Mutating a nanobody against FlaF

The target is the flagellar biosynthesis regulatory protein FlaF from Hyphomicrobiales.

Target sequence: MRSAAQAYKNVSRQTSSPRELEASLLLQAAARLQAVQENWDSDNGARAKLDDALLYNRKLWSVFVGDMADASHPMPRELRQNFLNIGLFVMNHTVTVMSNPQPERLGSLININREIAAGLLGRA

Starting nanobody, numbered sequentially like the target: EVKLVESGGGLVQPGGSLRLSCAASGSISRFLYVGWYRQTPGKQRDLVADISIFDSTYYGDSVKGRFTISRDNTKNTVYLQMNSLKPEDTAVYYCYGSSLFGREYWGQGTQVTVSS

Co-folded model of the target and the binder:
């Protein structure tokens, strides 16, 4: 039995370019962070949701950093270094937010993901 | 360099089941997407199923409801459970992983033959 959401997902996956798939992951992580930002004053589980969203985004960026740190990766060294620098910021900022949670501190992580996604899609 | 090695292929009767495994030489969790393509002679590889780093799954229309993809990061392995197999499922099945900027990693393939 197929839902409309599942049917849409299947069509999108079959026709999506690699860059669209990569951007989708960034936007999913940003959406999780934005949901936490928008619902900041919630009671039970709010800290766990923040930690989950931060770790979700960090997981993605750790893969990006690992890919760009590989000297055999075909991308130019300058672009790889730019991504490594962004990844360092993301890792450090994640620690900062976990140590001193404030909703406005999520903004840079959300914006980074959206800007990289836009670049992948050619909409910089 | 990451290497992908498939296993679990073989000959099975229509209606039967097989479970494919794909072991990665590095961490399987490093991939943005990991999954399975299949290819019959004279045709292009078709995406069978994959699973994203965030555990979102995709299934091709011809296998939806019959195949299930799963991942065990502790074993660095991705699985394809194939039930209710049909002769049309006969193909070489390739494990694949993807990383940033469209980089792809491919296994050598395992033959699945569904025949009476």
């Amino acid at each position: 039995m197929r839902s409309a959401a599942q049917a849409y997902k299947n069509v999108s996956r079959q026709t999506s370019s690699p860059r669209e798939l990569e951007a989708s992951l960034l936007l999913q992580a940003a959406a999780r962070l934005q949901a936490v930002q928008e619902n900041w004053d919630s009671d039970n589980g709010a800290r766990a949701k923040l930690d989950d969203a931060l770790l979700y985004n960090r997981k993605l960026w750790s893969v990006f950093v690992g890919d760009m740190a590989d000297a055999s990766h075909p991308m130019p060294r300058e672009l790889r270094q730019n991504f490594l620098n962004i990844g360092l910021f993301v890792m450090n900022h994640t620690v900062t937010v976990m140590s001193n949670p404030q909703p406005e501190r999520l903004g840079s992580l959300i914006n980074i993901n959206r800007e990289i996604a836009a670049g992948l899609l050619g909409r910089a | 360099e990451v290497k992908l090695v498939e296993s679990g292929g073989g000959l099975v009767q229509p209606g039967g089941s097989l479970r494919l495994s794909c072991a990665a030489s590095g961490s399987i969790s490093r991939f943005l997407y990991v999954g399975w393509y299949r290819q019959t002679p004279g045709k292009q590889r078709d995406l069978v199923a994959d699973i994203s780093i965030f555990d979102s799954t995709y299934y091709g229309d011809s296998v939806k409801g019959r195949f299930t993809i799963s991942r065990d990061n502790t074993k660095n392995t991705v699985y394809l459970q194939m039930n209710s197999l049909k002769p049309e499922d006969t193909a070489v099945y390739y494990c694949y992983g993807s990383s940033l900027f469209g980089r792809e990693y491919w296994g050598q393939g395992t033959q699945v033959t569904v025949s009476s």

All structures and outcomes here are computed predictions, and none has been tested experimentally.

Is Y33F+S52N+I53L expected to increase the binder's affinity for the target? Yes, an increase is expected, and this becomes the current lead. In CDR1, Phe33 gives up tyrosine's hydrogen bond to the backbone of the target's Leu21 but still rests against Leu21 and Leu25. In CDR2, Asn52 only grazes the target, and Leu53 keeps isoleucine's contacts. The gain may arise nearby, where the binder's Phe54 reaches target Lys59 and its Arg103 forms a salt bridge with target Asp67.

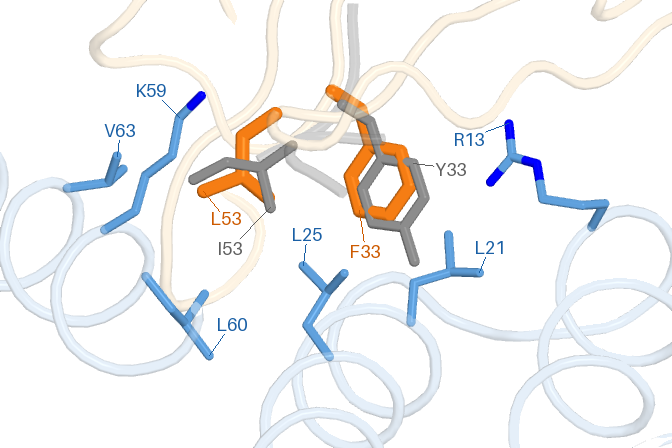
I53L and Y33F near the target's Leu21, Leu25 and Val63, with old side chains gray, new ones orange and target residues blue. In every panel, a dashed line is a polar contact in that particular model; the text follows the consensus of the predictions, so the two can differ.

Does D50Y+Y58E+S99N rate as better, worse or a tie in predicted binding? Much worse. In CDR2, Tyr50 trades aspartate's salt bridge with the target's Arg13 for contact with Leu21, while Glu58 lets go of Arg13 and Gln14. In CDR3, Asn99 touches target Asp67 without serine's hydrogen bond. Losing both the charge pair and the aromatic packing at Arg13 is a plausible cause.

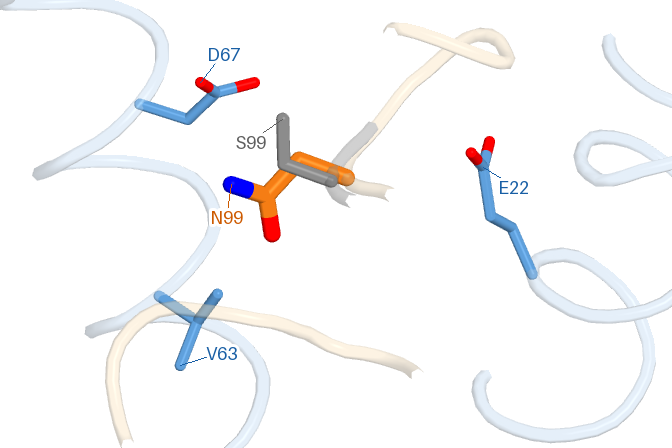
S99N beside the target's Glu22, Val63 and Asp67.

Is predicted binding diminished in the Y58I+S99A+G102D variant? Yes, it is diminished. Ile58 holds on to the target's Arg13 but not Gln14, and Ala99 cannot hydrogen-bond to Asp67. Asp102 keeps glycine's backbone hydrogen bond to target Glu22 and adds contact with Pro18. The binder's Leu100 also loses touch with target Asp67 and Met68, hinting at a shift in CDR3.

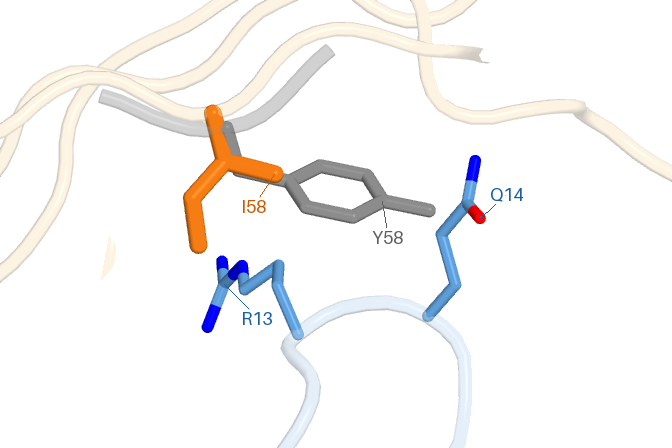
Y58I with the target's Arg13 and Gln14.

Which direction does modelled binding move with S56N+S99F+G102A? Downward. Asn56, in CDR2, drops serine's hydrogen bond to the target's Lys9, and Phe99 lies against Asp67 with no hydrogen bond. Ala102 touches target Pro18, and the binder's Leu100 slips as it did in the previous trial. Perhaps the loop needs the compactness of glycine at 102, though position 99 changes both times too.

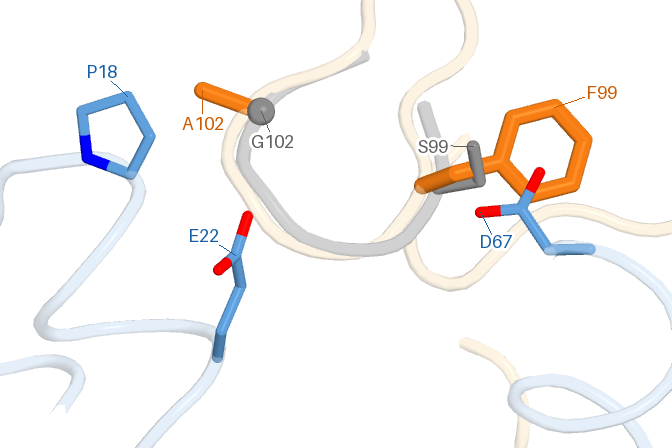
G102A and S99F near the target's Pro18, Glu22 and Asp67.

Would you agree that L32N+L53I+S56N should bind better than the current lead? The prediction disagrees: it binds far worse. Leu32, in CDR1, sits on a hydrophobic patch formed by the target's Leu25, Val63 and Phe64, whereas polar Asn32 reaches only Leu25. Ile53 makes fewer contacts than leucine, and Asn56 makes none that last. A poorly covered patch is a likely contributor.

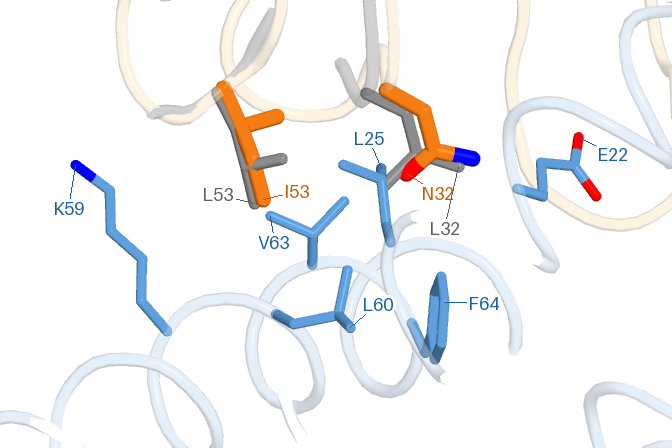
L53I and L32N among the target's Leu25, Leu60, Val63 and Phe64.

Would the binder be predicted to bind better or worse after L32Y+S56Q+Y96W? Considerably worse. Tyr32 gains the target's Leu60 but loses Phe64, and neither Gln56 nor Trp96, in CDR3, settles against the target. The binder's Leu53 and Leu100 shed contacts as well, so the larger ring at 32 may be displacing its neighbours.

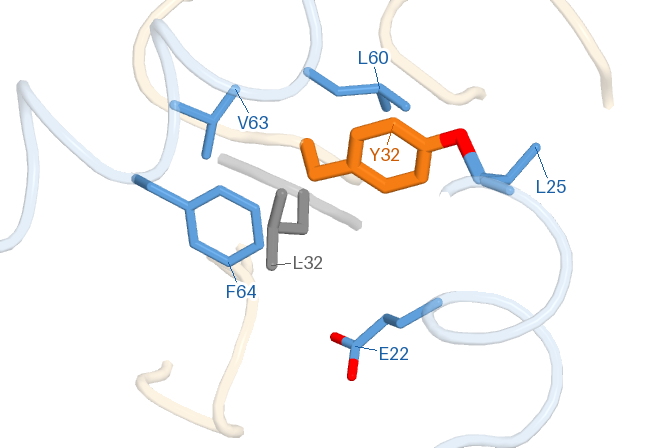
L32Y against the target's Leu25, Leu60, Val63 and Phe64.

Should we expect higher affinity from L53P+F54H+F101Y? No, a large decrease is expected, and the variant has no reliable docked position. In the current lead, Leu53 donates a backbone hydrogen bond to the target's Lys59, which proline cannot do. Phe54 covers target Leu25, Tyr56, Lys59 and Leu60, while Phe101 in CDR3 nestles among Arg19, Met68, Met75, Phe83 and Leu120. Added polarity may suit neither of these largely hydrophobic sites.

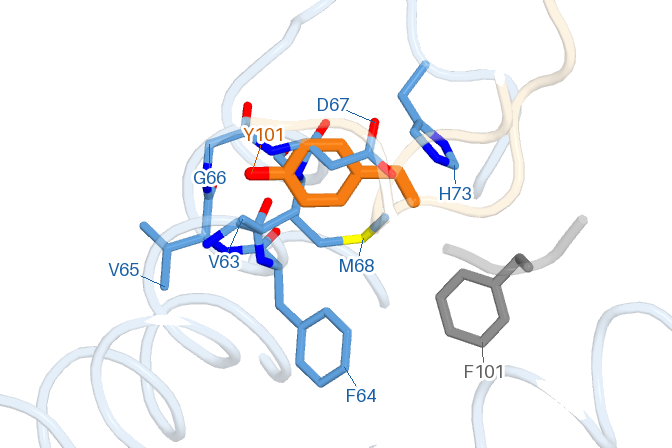
F101Y laid onto the earlier design's pose, near the target's Phe64, Met68 and His73.

Is L32F+F54E+Y58Q predicted to come out ahead, behind or level? Far behind. The binding geometry is too uncertain to read new contacts from. Glu54 puts a charge where a ring lay against the target's Leu25 and Leu60, Phe32 adds bulk at the same patch, and Gln58 removes the ring beside Arg13. Any of these could be responsible.

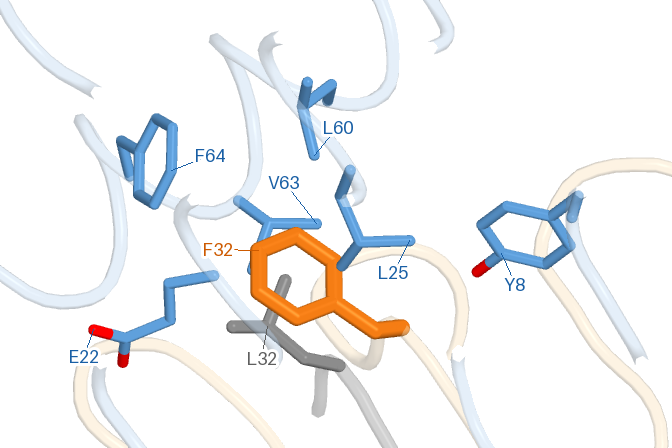
L32F with the target's Leu25, Val63 and Phe64.

Does R30E+L32F+S99A weaken computed binding? Yes, severely, and again no trustworthy arrangement emerges. Arg30, in CDR1, only brushes the target in the current lead, but a glutamate there could repel target Asp67, the residue to which Ala99 can no longer hydrogen-bond. Phe32 is shared with the previous trial, strengthening the suspicion that a ring fits this position badly.

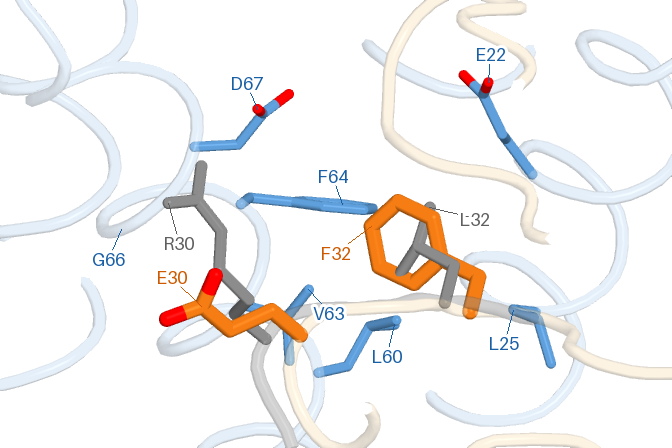
L32F and R30E near the target's Val63, Phe64 and Asp67.

Which way does predicted binding go with S99G+G102R+Y105H? It goes down. Gly99 loses the hydrogen bond to the target's Asp67, and His105 in CDR3 gives up tyrosine's already faint contact there. Arg102 touches target Pro18 and keeps the backbone bond to Glu22. Acidic, small and basic replacements for Gly102 have now all accompanied a decline, although the contacts do not show clearly why.

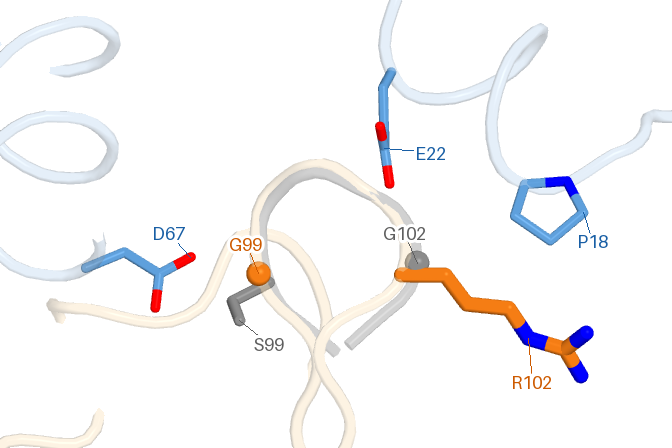
G102R and S99G beside the target's Pro18, Glu22 and Asp67.

Is it fair to call F54L+Y58I+F101G a better predicted binder than the current lead? No, it is much worse, and cannot be placed on the target with confidence. Each mutation removes an aromatic ring from the interface. Leu54 and Ile58 at least stay hydrophobic, but Gly101 offers nothing to fill the pocket around the target's Met68, Met75 and Leu120.

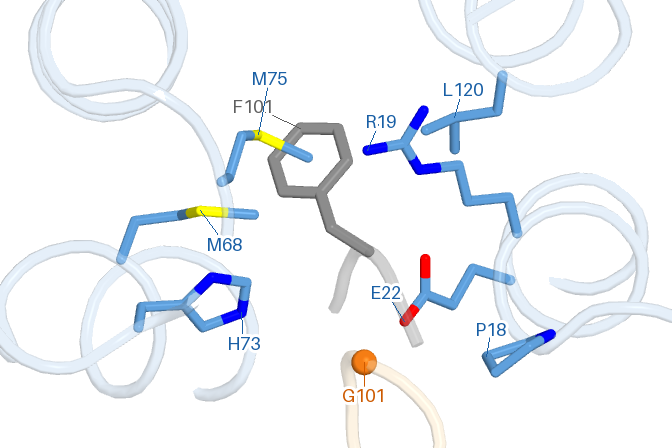
F101G with the target's Arg19, Met68, Met75 and Leu120.

Would modelled binding be better or worse after L53I+S99K+E104I? Better, and this is the new current lead. In CDR3, Glu104 has no stable partner, whereas Ile104 rests on the nonpolar ring of the target's Pro18. Ile53 loses some packing, and Lys99 only skims target Glu22 and Asp67, though the added positive charge may suit these acids. The binder's Tyr96 and Arg103 gain hydrogen bonds to target Arg13 and His73, respectively.

No single mutation can take the credit. Still, the gain comes despite losing the hydrogen bonds from the binder's Ser99 and Leu100 to target Asp67, so neither seems essential.

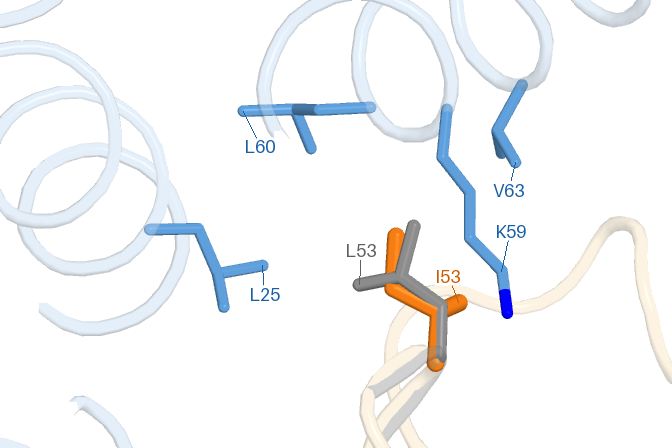
L53I among the target's Leu25, Lys59, Leu60 and Val63.

Is an increase in affinity expected from F54V+Y96H+F101I? No, a steep drop is expected, with no dependable model of the complex. Val54 and Ile101 are hydrophobic but smaller than phenylalanine and branched near the backbone, so they may fill its sites poorly. His96 also replaces the tyrosine that hydrogen-bonds to the target's Arg13.

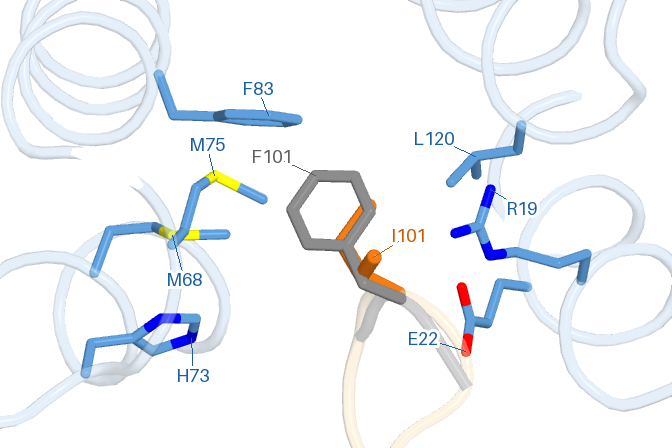
F101I near the target's Met68, Met75, Phe83 and Leu120.

How does F33I+Y96W+R103H rate in predicted binding: better, worse or tied? Worse, by a wide margin. Ile33 touches the target's Leu21 but no longer Leu25, and Trp96 loses the hydrogen bond to Arg13. His103 contacts target Pro74 in place of arginine's bonds to Asp67 and His73. The binder's Lys99 picks up a salt bridge with target Asp67, apparently too little to compensate.

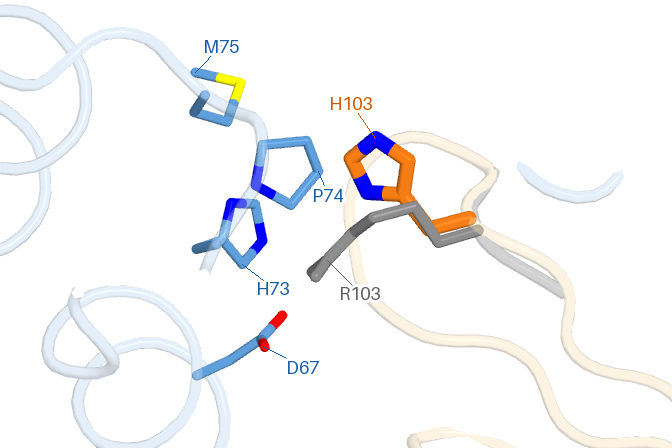
R103H with the target's Asp67, His73 and Pro74.

Is modelled binding reduced by D50E+Y96D+L100R? Yes, greatly, and where this variant would sit is unclear. Leu100, in CDR3, is tucked against the target's Glu22, Phe64, Met68, Phe83 and Leu120, a mostly nonpolar site where arginine's charge is probably costly. Glu50 and Asp96 could in principle pair with target Arg13, but they do not rescue the design.

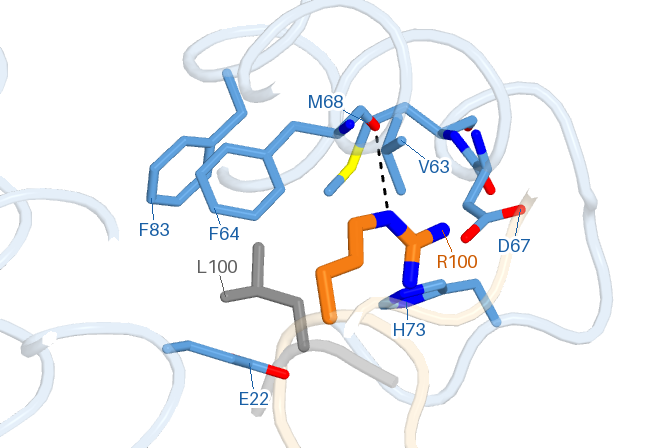
L100R beside the target's Glu22, Phe64, Met68 and Phe83.

Where does F54P+S56A+L100I take predicted binding? Sharply downward. Pro54 retains only the target's Tyr56 from the surface that phenylalanine covers, and the binder's adjacent Ile53 loses target Leu60. Ile100 keeps most of leucine's contacts but misses target Met68, while position 56 stays disengaged. The lost packing around 54 looks like the main cost, though it is not isolated.

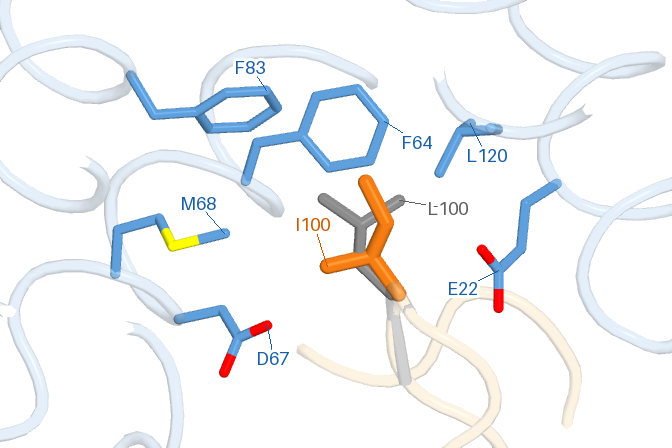
L100I near the target's Phe64, Met68, Phe83 and Leu120.

Would you agree that I53S+Y58M+F101G beats the current lead? The prediction says it binds far worse, and yields no convincing complex. Ser53 shrinks the side chain that meets the target's Leu60 and Val63, Met58 lacks the hydroxyl available to bond with Gln14, and Gly101 again leaves its pocket unfilled. Too much hydrophobic packing is probably removed at once.

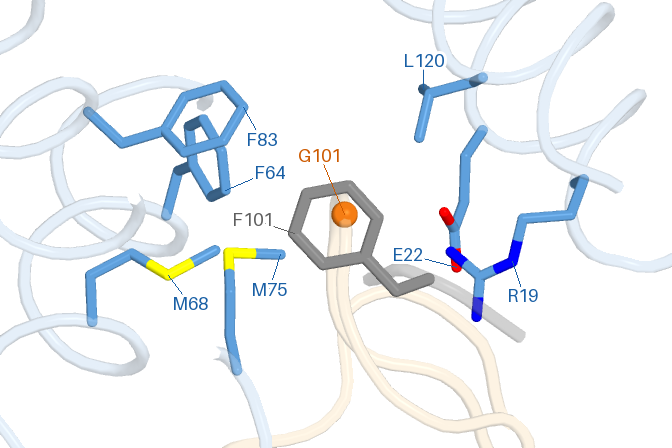
F101G with the target's Met68, Met75, Phe83 and Leu120.

Should the binder bind better or worse after F33Y+N52S+S56N? Neither: predicted binding is similar, so the current lead stays. Tyr33 restores the hydrogen bond to the backbone of the target's Leu21, Ser52 remains marginal, and Asn56 hydrogen-bonds to target Gln28. The extra bonds bring no net benefit, perhaps because they merely replace bonds to water. Undoing the early mutations at 33 and 52 appears to cost little here.

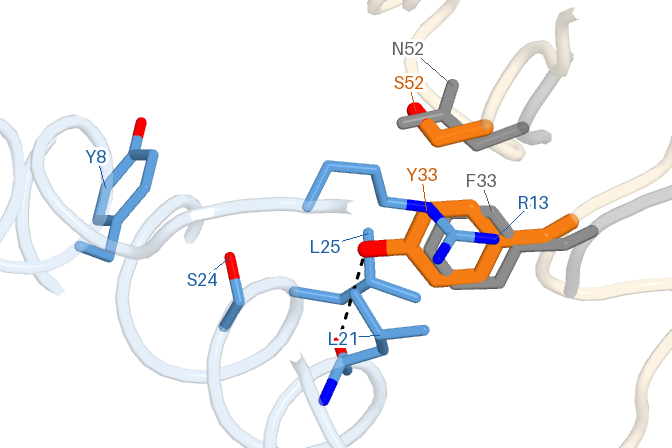
F33Y and N52S near the target's Leu21, Ser24 and Leu25.

Is S56I+Y58W+R103H expected to raise affinity? No, a decrease is expected. Ile56 and Trp58 both reach the target's Tyr8, but Trp58 abandons Gln14, and His103 again forfeits the bonds to Asp67 and His73. The new packing seems not to repay those lost polar contacts.

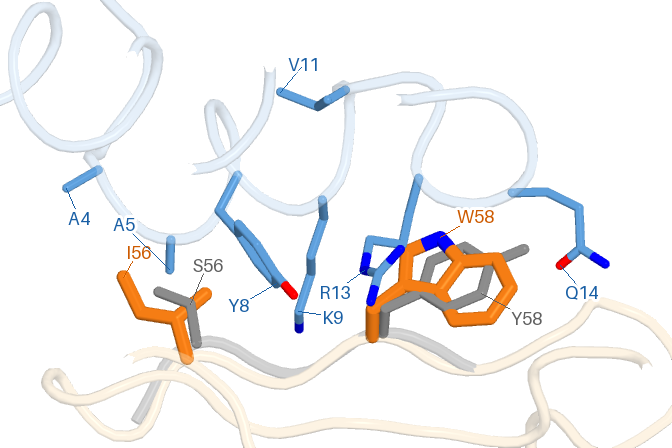
Y58W and S56I beside the target's Tyr8, Arg13 and Gln14.

The best design overall is therefore the one from the L53I+S99K+E104I trial, predicted to bind far better than the start. With position 53 back at isoleucine, its net change is Y33F+S52N+S99K+E104I.

Final sequence: EVKLVESGGGLVQPGGSLRLSCAASGSISRFLFVGWYRQTPGKQRDLVADINIFDSTYYGDSVKGRFTISRDNTKNTVYLQMNSLKPEDTAVYYCYGSKLFGRIYWGQGTQVTVSS

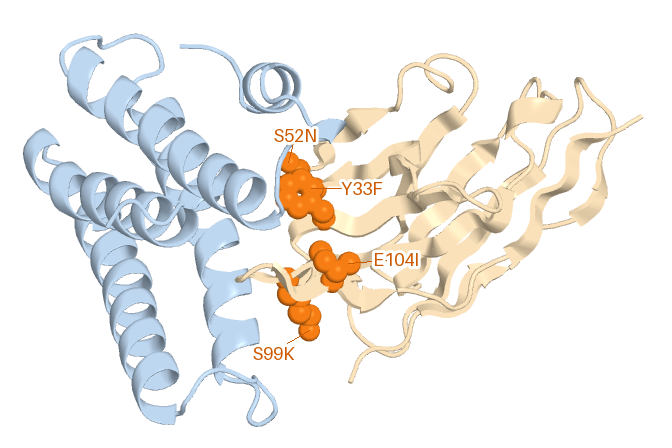
The final complex, with the target pale blue, the binder pale orange and side chains that differ from the start as orange spheres.

What does FlaF want from a binder? Since every trial combines mutations, the preferences are inferences. The predictions favor covering the target's Leu25, Leu60, Val63 and Phe64 patch with binder Leu32, phenylalanine or tyrosine at 33, isoleucine or leucine at 53, and Phe54. They also favor binder Leu100 and Phe101 in the pocket lined by target Met68, Met75, Phe83 and Leu120, followed by Gly102, whose backbone bonds to target Glu22.

Around this core, they favor binder Asp50, Tyr58 and Tyr96 at the target's Arg13 and Gln14, and binder Arg103 at target Asp67 and His73. Lysine at 99 and isoleucine at 104, the latter on target Pro18, do well together, while binder positions 52 and 56 look less important. The changes to avoid are polar or aromatic residues at 32, any of the tested substitutes for Phe54, Leu100 or Phe101, side chains at 102, and swaps that give up the salt bridges at 50 and 103.